The target is a polyketide cyclase from Micrococcales, with this sequence: MIEVVRGTRLPADALWPVLSDVRAWGSWLPTVRSVTPVEPGRPEEVGASYVVLQPGLPRATWTVTEWVPGRTFTWESRSPGVRSTGTHELLPGPDGTGIRLGIAWAGPFAGAVRLLLGRRTRQYVTREAEALEATATGRLTR

Our starting design is a 65-residue minibinder: MPRFPKASYAEMRAFLRAQGADFFATEAEVRAFFRAHGATEEQIEELLREWRELRARREAEEARQ

A model of the two together, with the target as the first chain:
Amino acid sequence: MIEVVRGTRLPADALWPVLSDVRAWGSWLPTVRSVTPVEPGRPEEVGASYVVLQPGLPRATWTVTEWVPGRTFTWESRSPGVRSTGTHELLPGPDGTGIRLGIAWAGPFAGAVRLLLGRRTRQYVTREAEALEATATGRLTR
Amino acid sequence: MPRFPKASYAEMRAFLRAQGADFFATEAEVRAFFRAHGATEEQIEELLREWRELRARREAEEARQ
């Protein structure tokens, strides 16, 4: 399990529209080339799937397993021998919001995948939390 | 001594085809990964041949960008 928590003074209402618009991630996330819905007409909801391209990571199709507007979404990617889970949580507090991004692997290849990809994955998730805050800040100050 | 669960050759090939072109950066990584999960040396050489083909295809696709 890799997890990054970043505190921000921004409210969750400023962060969620940026975070949840997964189709636009390629325009502002340095770690994502593109996010393409498998079904373009389907809204972001449990069961919706997206092809995600990231530099230096395997191409993967992610399917939403949890979608709680304003708070959380989770998606899973299945490959032979390994299942990946990506978690994205906004934790409102008295002085702002905690941005919690995580990834976990399960299955016979999970240990080796974590060993080989763990450092890059932690770097990417850290940069993603930073970019989310920066992008949401920029939209407020336009 | 393996520290990871054994996997079938079919499972290894499926993993390789699904994401191996981007997951593995070097031949050494391919060898170490599949050896750790029970691949024979013959199987590893077959997986390496396929990995090289997958890498070449991916690189050709990226060059068109």
């Amino acid at each position: 399990m890799i997890e990054v928590v970043r505190g921000t003074r921004l409210p969750a209402d400023a962060l969620w529209p940026v975070l949840s618009d997964v189709r636009a991630w390629g325009s502002w996330l340095p770690t994502v080339r593109s996010v393409t819905p498998v079904e373009p007409g389907r809204p972001e909801e449990v069961g919706a799937s997206y092809v995600v391209l990231q530099p230096g990571l395997p191409r993967a199709t992610w399917t939403v397993t949890e979608w709680v507007p304003g708070r959380t979404f989770t998606w899973e990617s299945r490959s032979p021998g390994v299942r990946s889970t990506g978690t994205h949580e906004l934790l409102p507090g008295p002085d702002g919001t905690g941005i919690r991004l995580g990834i976990a692997w399960a299955g016979p290849f999970a240990g080796a995948v974590r060993l080989l990809l763990g450092r890059r994955t932690r770097q990417y998730v850290t940069r993603e939390a930073e970019a989310l805050e920066a992008t949401a800040t920029g939209r407020l100050t336009r | 001594m393996p520290r990871f669960p054994k996997a079938s050759y079919a499972e290894m090939r499926a993993f390789l085809r699904a994401q191996g072109a981007d997951f593995f950066a070097t031949e050494a990584e391919v060898r170490a990964f599949f050896r750790a999960h029970g691949a024979t040396e013959e199987q590893i050489e077959e997986l390496l041949r396929e990995w090289r083909e997958l890498r070449a295809r991916r690189e050709a696709e990226e060059a068109r960008q």

Nothing here has been measured: every structure and every outcome is a computed prediction.

We begin with two substitutions in the binder, E11Q and F33V. E11, in helix 1, only grazes the target's P80 and F109, while F33, in helix 2, rests against its F109 and A112. The variant scores far below the starting design, which remains our reference. The model cannot place it reliably on the target, and we cannot divide the blame between the two changes.

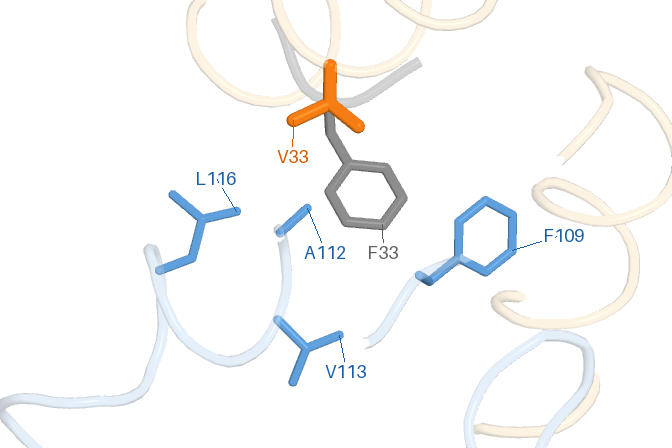
F33V overlaid on the reference pose, with the old side chain in gray, the new one in orange, and target residues F109, A112, V113 and L116 in blue. Here and below, any dashes link polar atoms that lie close in one sampled model; the description keeps to bonds found in a majority of the models.

Next comes A7F, in the binder's opening loop, where the alanine lies against the target's F109. This scores far below the reference and yields no dependable pose. Two aromatic rings can pair well, but only given room, and a spot that suits a methyl group is probably too tight for a phenyl ring.

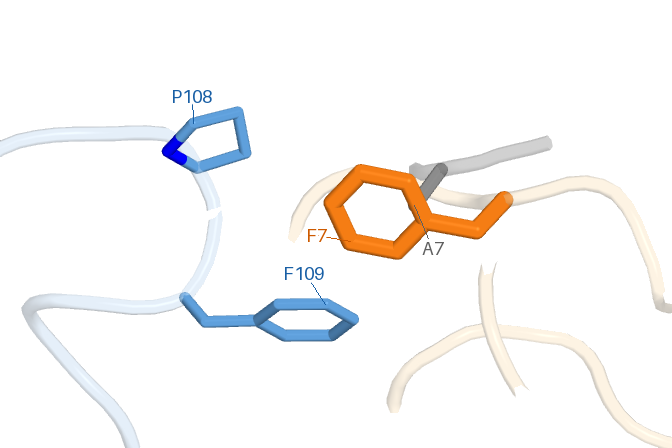
A7F beside target residues P108 and F109.

In helix 3, R58D reverses a binder charge that sits near the target's R59, another positive residue. The result scores far below the reference, with no settled placement. Trading repulsion for attraction sounds helpful, so this contact does not explain the loss. One possibility is that aspartate, a poor helix former, unsettles the binder itself.

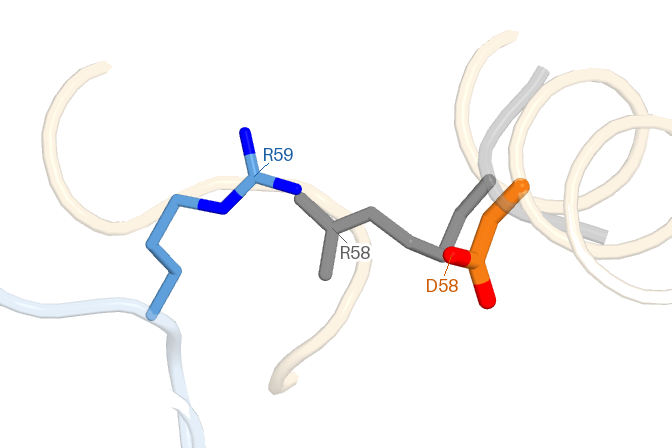
R58D overlaid on the reference pose, near the target's R59.

Now we combine A7F and F33V, replacing two binder residues that both touch the target's F109, with F33 also meeting A112. The pair scores below the reference, again without a trustworthy pose. The drop is smaller than for A7F alone, but adding a ring at one position and removing one at the other is still a net loss.

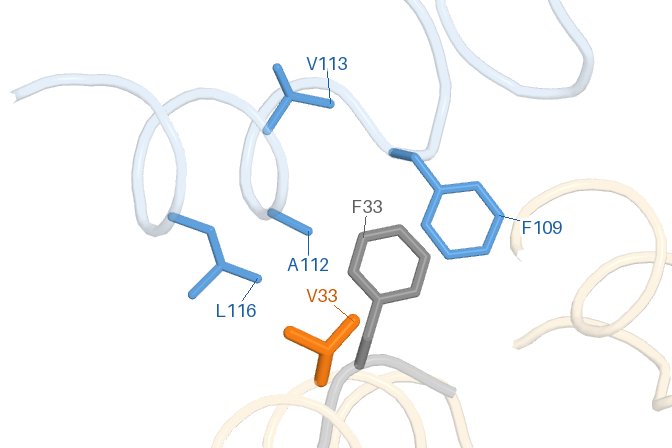
F33V with target residues F109, A112, V113 and L116.

E29N removes a negative charge from helix 2, at a position with no consistent target contact. It scores about level with the reference and is not kept. N29 makes no consistent contact either. Elsewhere, the binder's Q19 picks up the target's S79, its P5 leaves P108, and its D22 loses a hydrogen bond to the backbone of the target's R59. These shifts may cancel, or may simply matter little.

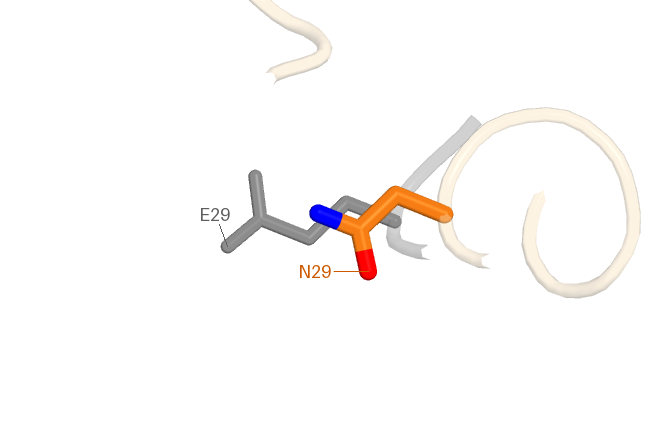
E29N, with no target residue near enough to draw.

Consider F15D with F23I. The binder's F15, in helix 1, nestles against the target's V82, F109 and V113, and F23, in the following loop, meets P58, V113, L116 and L117. This variant scores far below the reference and cannot be placed with confidence. Burying a charged aspartate among nonpolar side chains is a likely cause, although the isoleucine could contribute.

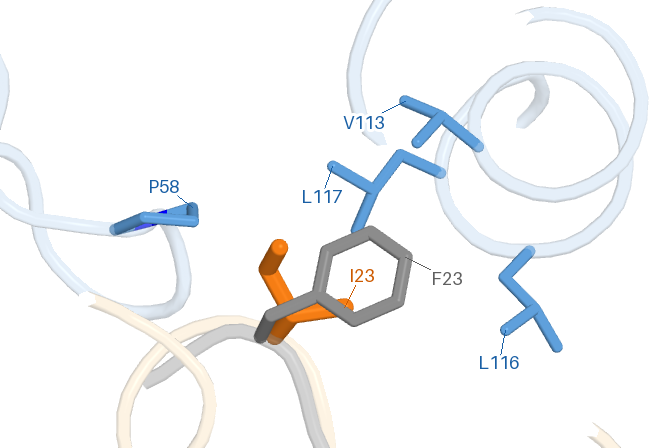
F23I overlaid on the reference pose, among target residues P58, V113, L116 and L117.

With A7S and F33R we return to the two binder residues that meet the target around F109 and A112. The design scores far below the reference, and no reliable complex emerges. A hydroxyl and a charged guanidinium both give up favorable interactions with water when buried, and this greasy surface presumably offers little in return.

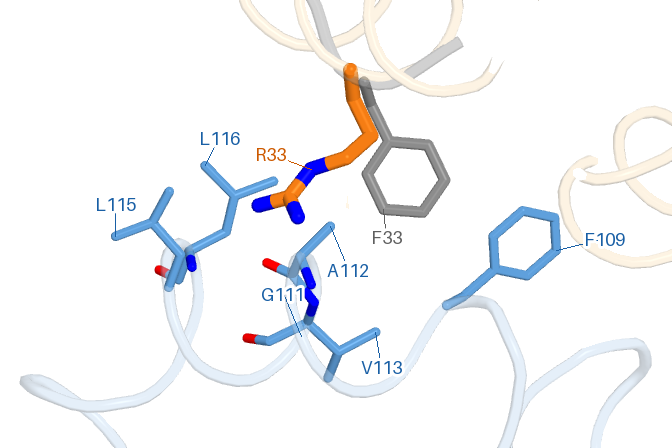
F33R overlaid on the reference pose, with target residues including F109, A112, V113 and L116.

F33Y adds a hydroxyl to the ring that touches the target's F109 and A112, and E61K reverses a helix 3 charge that has no regular partner on the target. Together they score far below the reference, leaving the pose uncertain. The hydroxyl may be hard to accommodate on a nonpolar patch, but we cannot rule out an effect of the lysine.

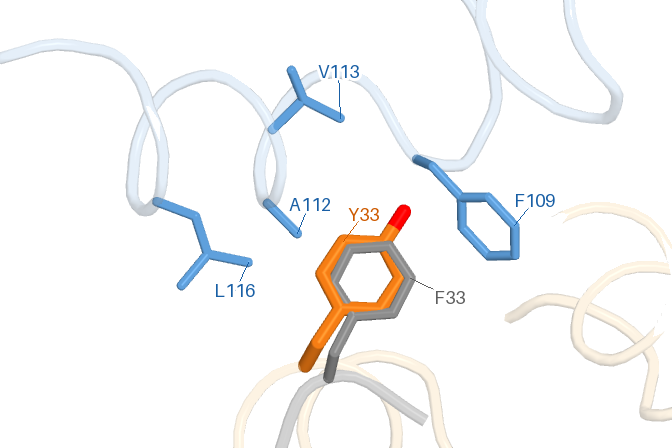
F33Y next to target residues F109, A112, V113 and L116.

Now take F23T with E29N. The binder's F23 lies across the target's P58, V113, L116 and L117, whereas E29 has no steady contact. This variant scores far above the reference and takes its place, so both substitutions carry forward. T23 only brushes P58, L116 and L117, and N29 now leans on the target's L116. Since E29N alone changes little, the gain needs F23T, though it may need the asparagine too. Perhaps removing the bulky ring lets the loop and helix 2 settle more comfortably around L116.

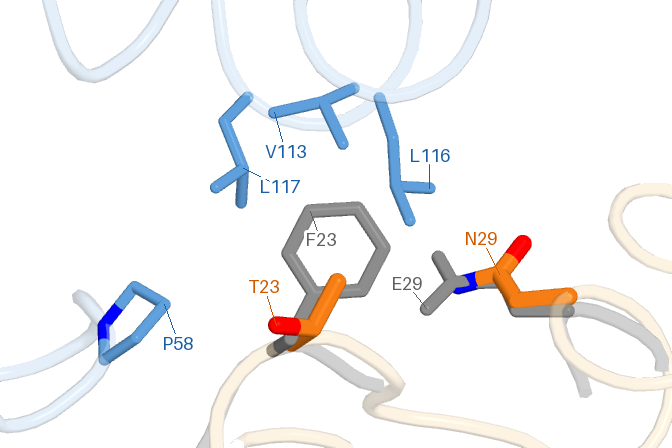
F23T and E29N with target residues P58, V113, L116 and L117.

On this new reference we try A14I and H37V. A14, in helix 1, touches the target's P80. H37, in helix 2, lies against the target's F109 and hydrogen bonds to the backbone of P108. The variant scores far below the reference and has no convincing pose. Both new side chains branch close to the backbone, which may strain their helices, and valine cannot supply histidine's hydrogen bond.

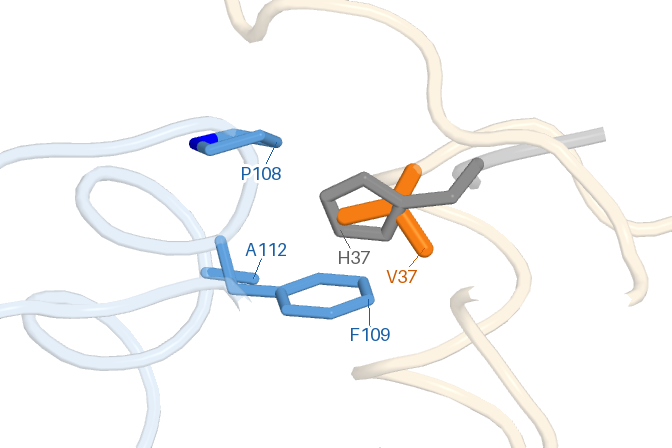
H37V beside target residues P108, F109 and A112.

In the opening loop, F4S replaces a ring that covers the target's G111, A112 and L115, while A7F enlarges the residue facing F109. This combination scores far below the reference, with no clear placement. A7F has already done harm alone, so the cost of losing the F4 ring is plausible but unproven.

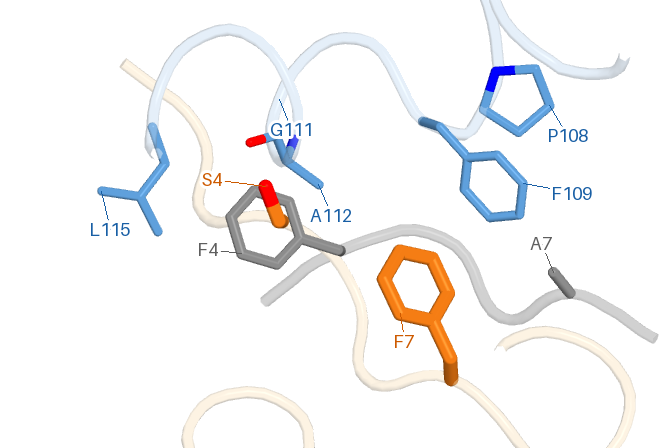
F4S and A7F with target residues P108, F109, G111, A112 and L115.

Next, A7F is paired with F24V. A7 meets the target's F109, and F24, in the loop after helix 1, rests on its L116. Here too the variant scores far below the reference and the pose is unresolved. Valine may be too short to reach L116, but crowding at position 7 could be enough to explain the result.

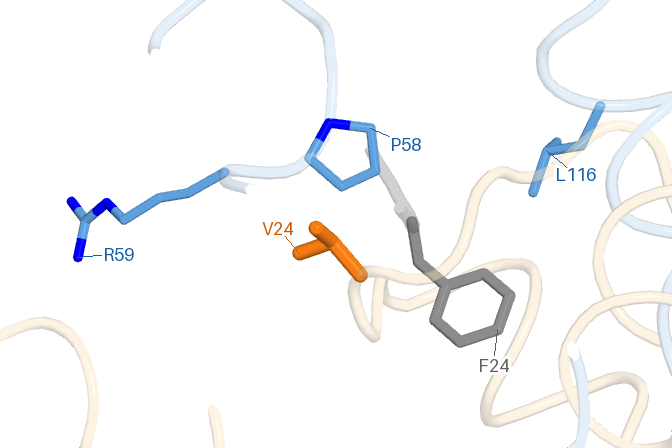
F24V overlaid on the reference pose, with target residues P58, R59 and L116.

What about A7F with Q19M? Besides the alanine at the target's F109, this changes a helix 1 glutamine that touches the target's P58 and hydrogen bonds to S79. It scores far below the reference, without a credible pose. Methionine lacks the amide for that bond, though the presence of A7F again prevents a separate verdict.

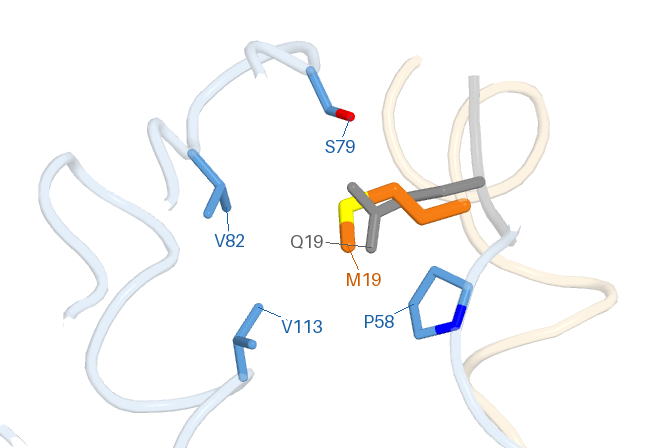
Q19M among target residues P58, S79, V82 and V113.

F24V and A25F in effect move a ring one step along the binder's loop, from a position touching the target's L116 to one with no lasting contact. The variant scores far below the reference, and the model finds no firm placement. Neighboring side chains often point in different directions, so a ring at 25 probably cannot stand in for one at 24.

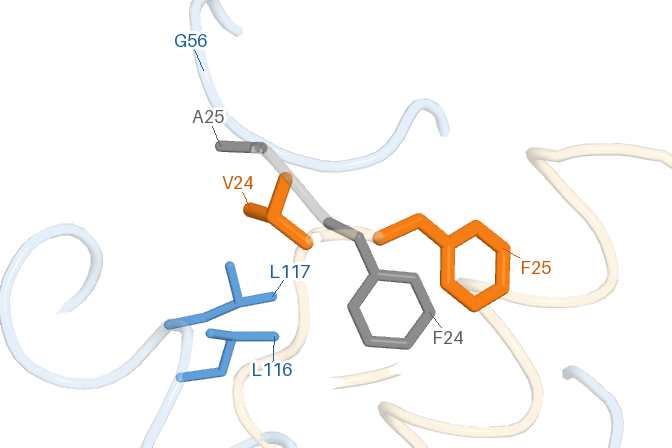
F24V and A25F overlaid on the reference pose, near target residues G56, L116 and L117.

F4W and A14M enlarge two binder residues, the first lying on the target's G111, A112 and L115 and the second on its P80. This design scores below the reference. W4 and M14 touch exactly the same target residues as their predecessors, so the contacts do not explain the decline. The added bulk finds no new partner and may just fit less neatly.

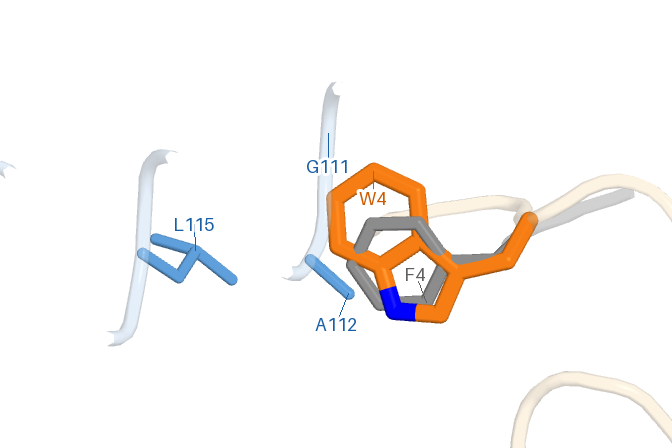
F4W against target residues G111, A112 and L115.

D22A trims a binder loop residue that touches the target's P58 and hydrogen bonds to the backbone of R59. It scores roughly even with the reference, which stays as it is. A22 gives up the bond, keeps P58 and adds the target's L57. Either the bond is worth little or the new nonpolar contact makes up for it.

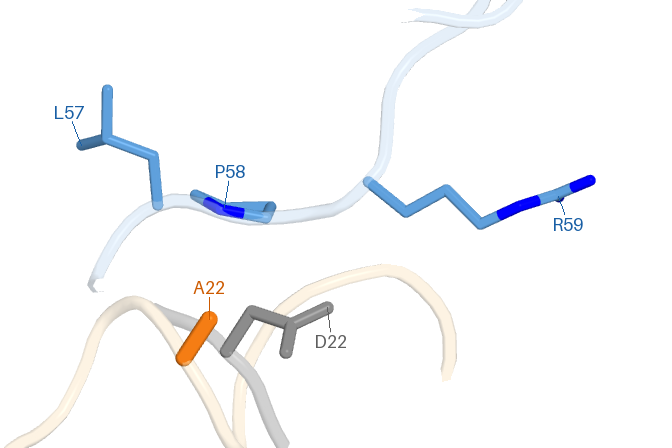
D22A with target residues L57, P58 and R59.

Then we have A18M and H37V. The binder's A18, in helix 1, sits on the target's P80, and H37 engages F109 and the P108 backbone. The pair scores far below the reference. M18 reaches S79 as well as P80, and V37 keeps F109 but loses the hydrogen bond. The binder's M12 also gains F109, while its P5 slips off P108. Both variants containing H37V fall heavily, which casts suspicion on the valine, but each also enlarges an alanine facing P80.

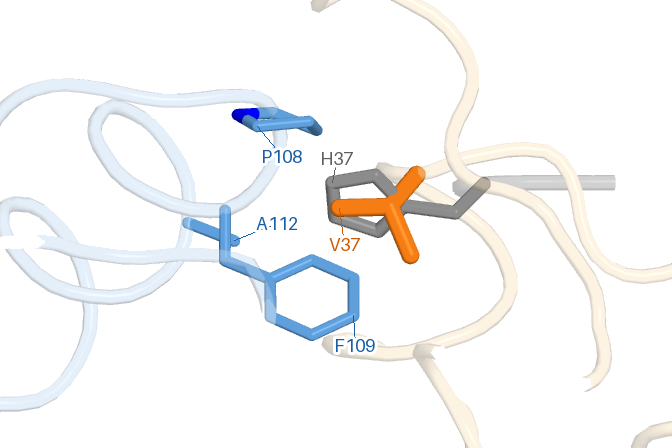
H37V near target residues P108, F109 and A112.

Now F33V is made on its own. In the current reference, the binder's F33 contacts the target's F109, A112, V113 and L116. The variant scores far above the reference and replaces it. V33 keeps only A112 and L116. Elsewhere, the binder's M1 gains the target's L115, E11 gains F109, and F15 trades V82 for A112, while Q19 loses its hydrogen bond to S79 and D22 leaves P58.

Recall that the earlier variants containing F33V both lose ground. They carry E11Q or A7F and lack T23 and N29, and either difference could matter. In the present setting, a compact nonpolar side chain may let the binder seat itself better along the target's helix.

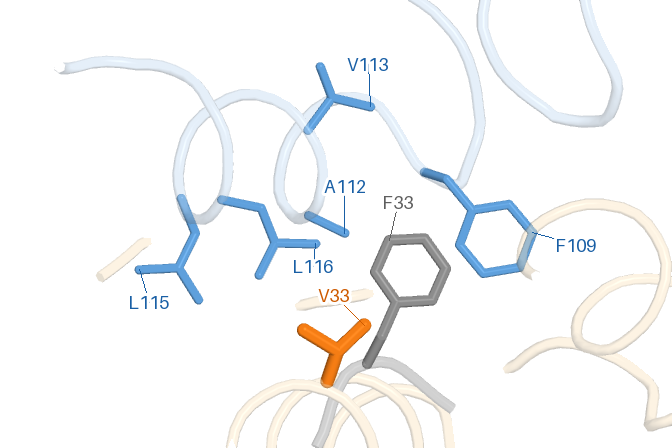
F33V with target residues F109, A112, V113, L115 and L116.

The best design overall carries F23T, E29N and F33V. It scores far above the start, and its interface is predicted with confidence. Here is its sequence: MPRFPKASYAEMRAFLRAQGADTFATEANVRAVFRAHGATEEQIEELLREWRELRARREAEEARQ

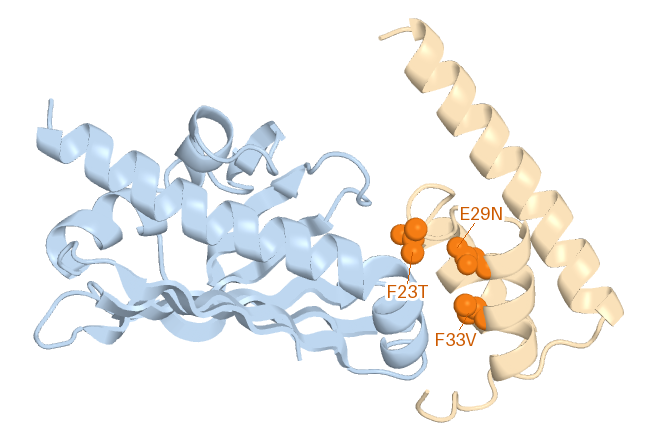
The whole final complex, with the target in pale blue, the binder in pale orange, and side chains that differ from the start as orange spheres.

So what does this target want? The predictions favor a mostly nonpolar, closely sized fit over its P108 and F109 and the helix from G111 to L117. On the binder, that means phenylalanines at 4, 15 and 24, a small alanine at 7, and H37 beside the target's F109, with alanines at 14 and 18 facing its P80. Of these, only position 7 is tested alone. Around the target's L116, the favored combination is compact: threonine at 23, asparagine at 29 and valine at 33.

The predictions argue against a ring at binder position 7 and an aspartate at 58. Paired substitutions also caution against charged or polar groups at 15 and 33, extra bulk facing the target's P80, and valine at 24 or 37. The hydrogen bonds from the binder's Q19 and D22 appear dispensable, and a smaller side chain with fewer contacts can give the better predicted fit.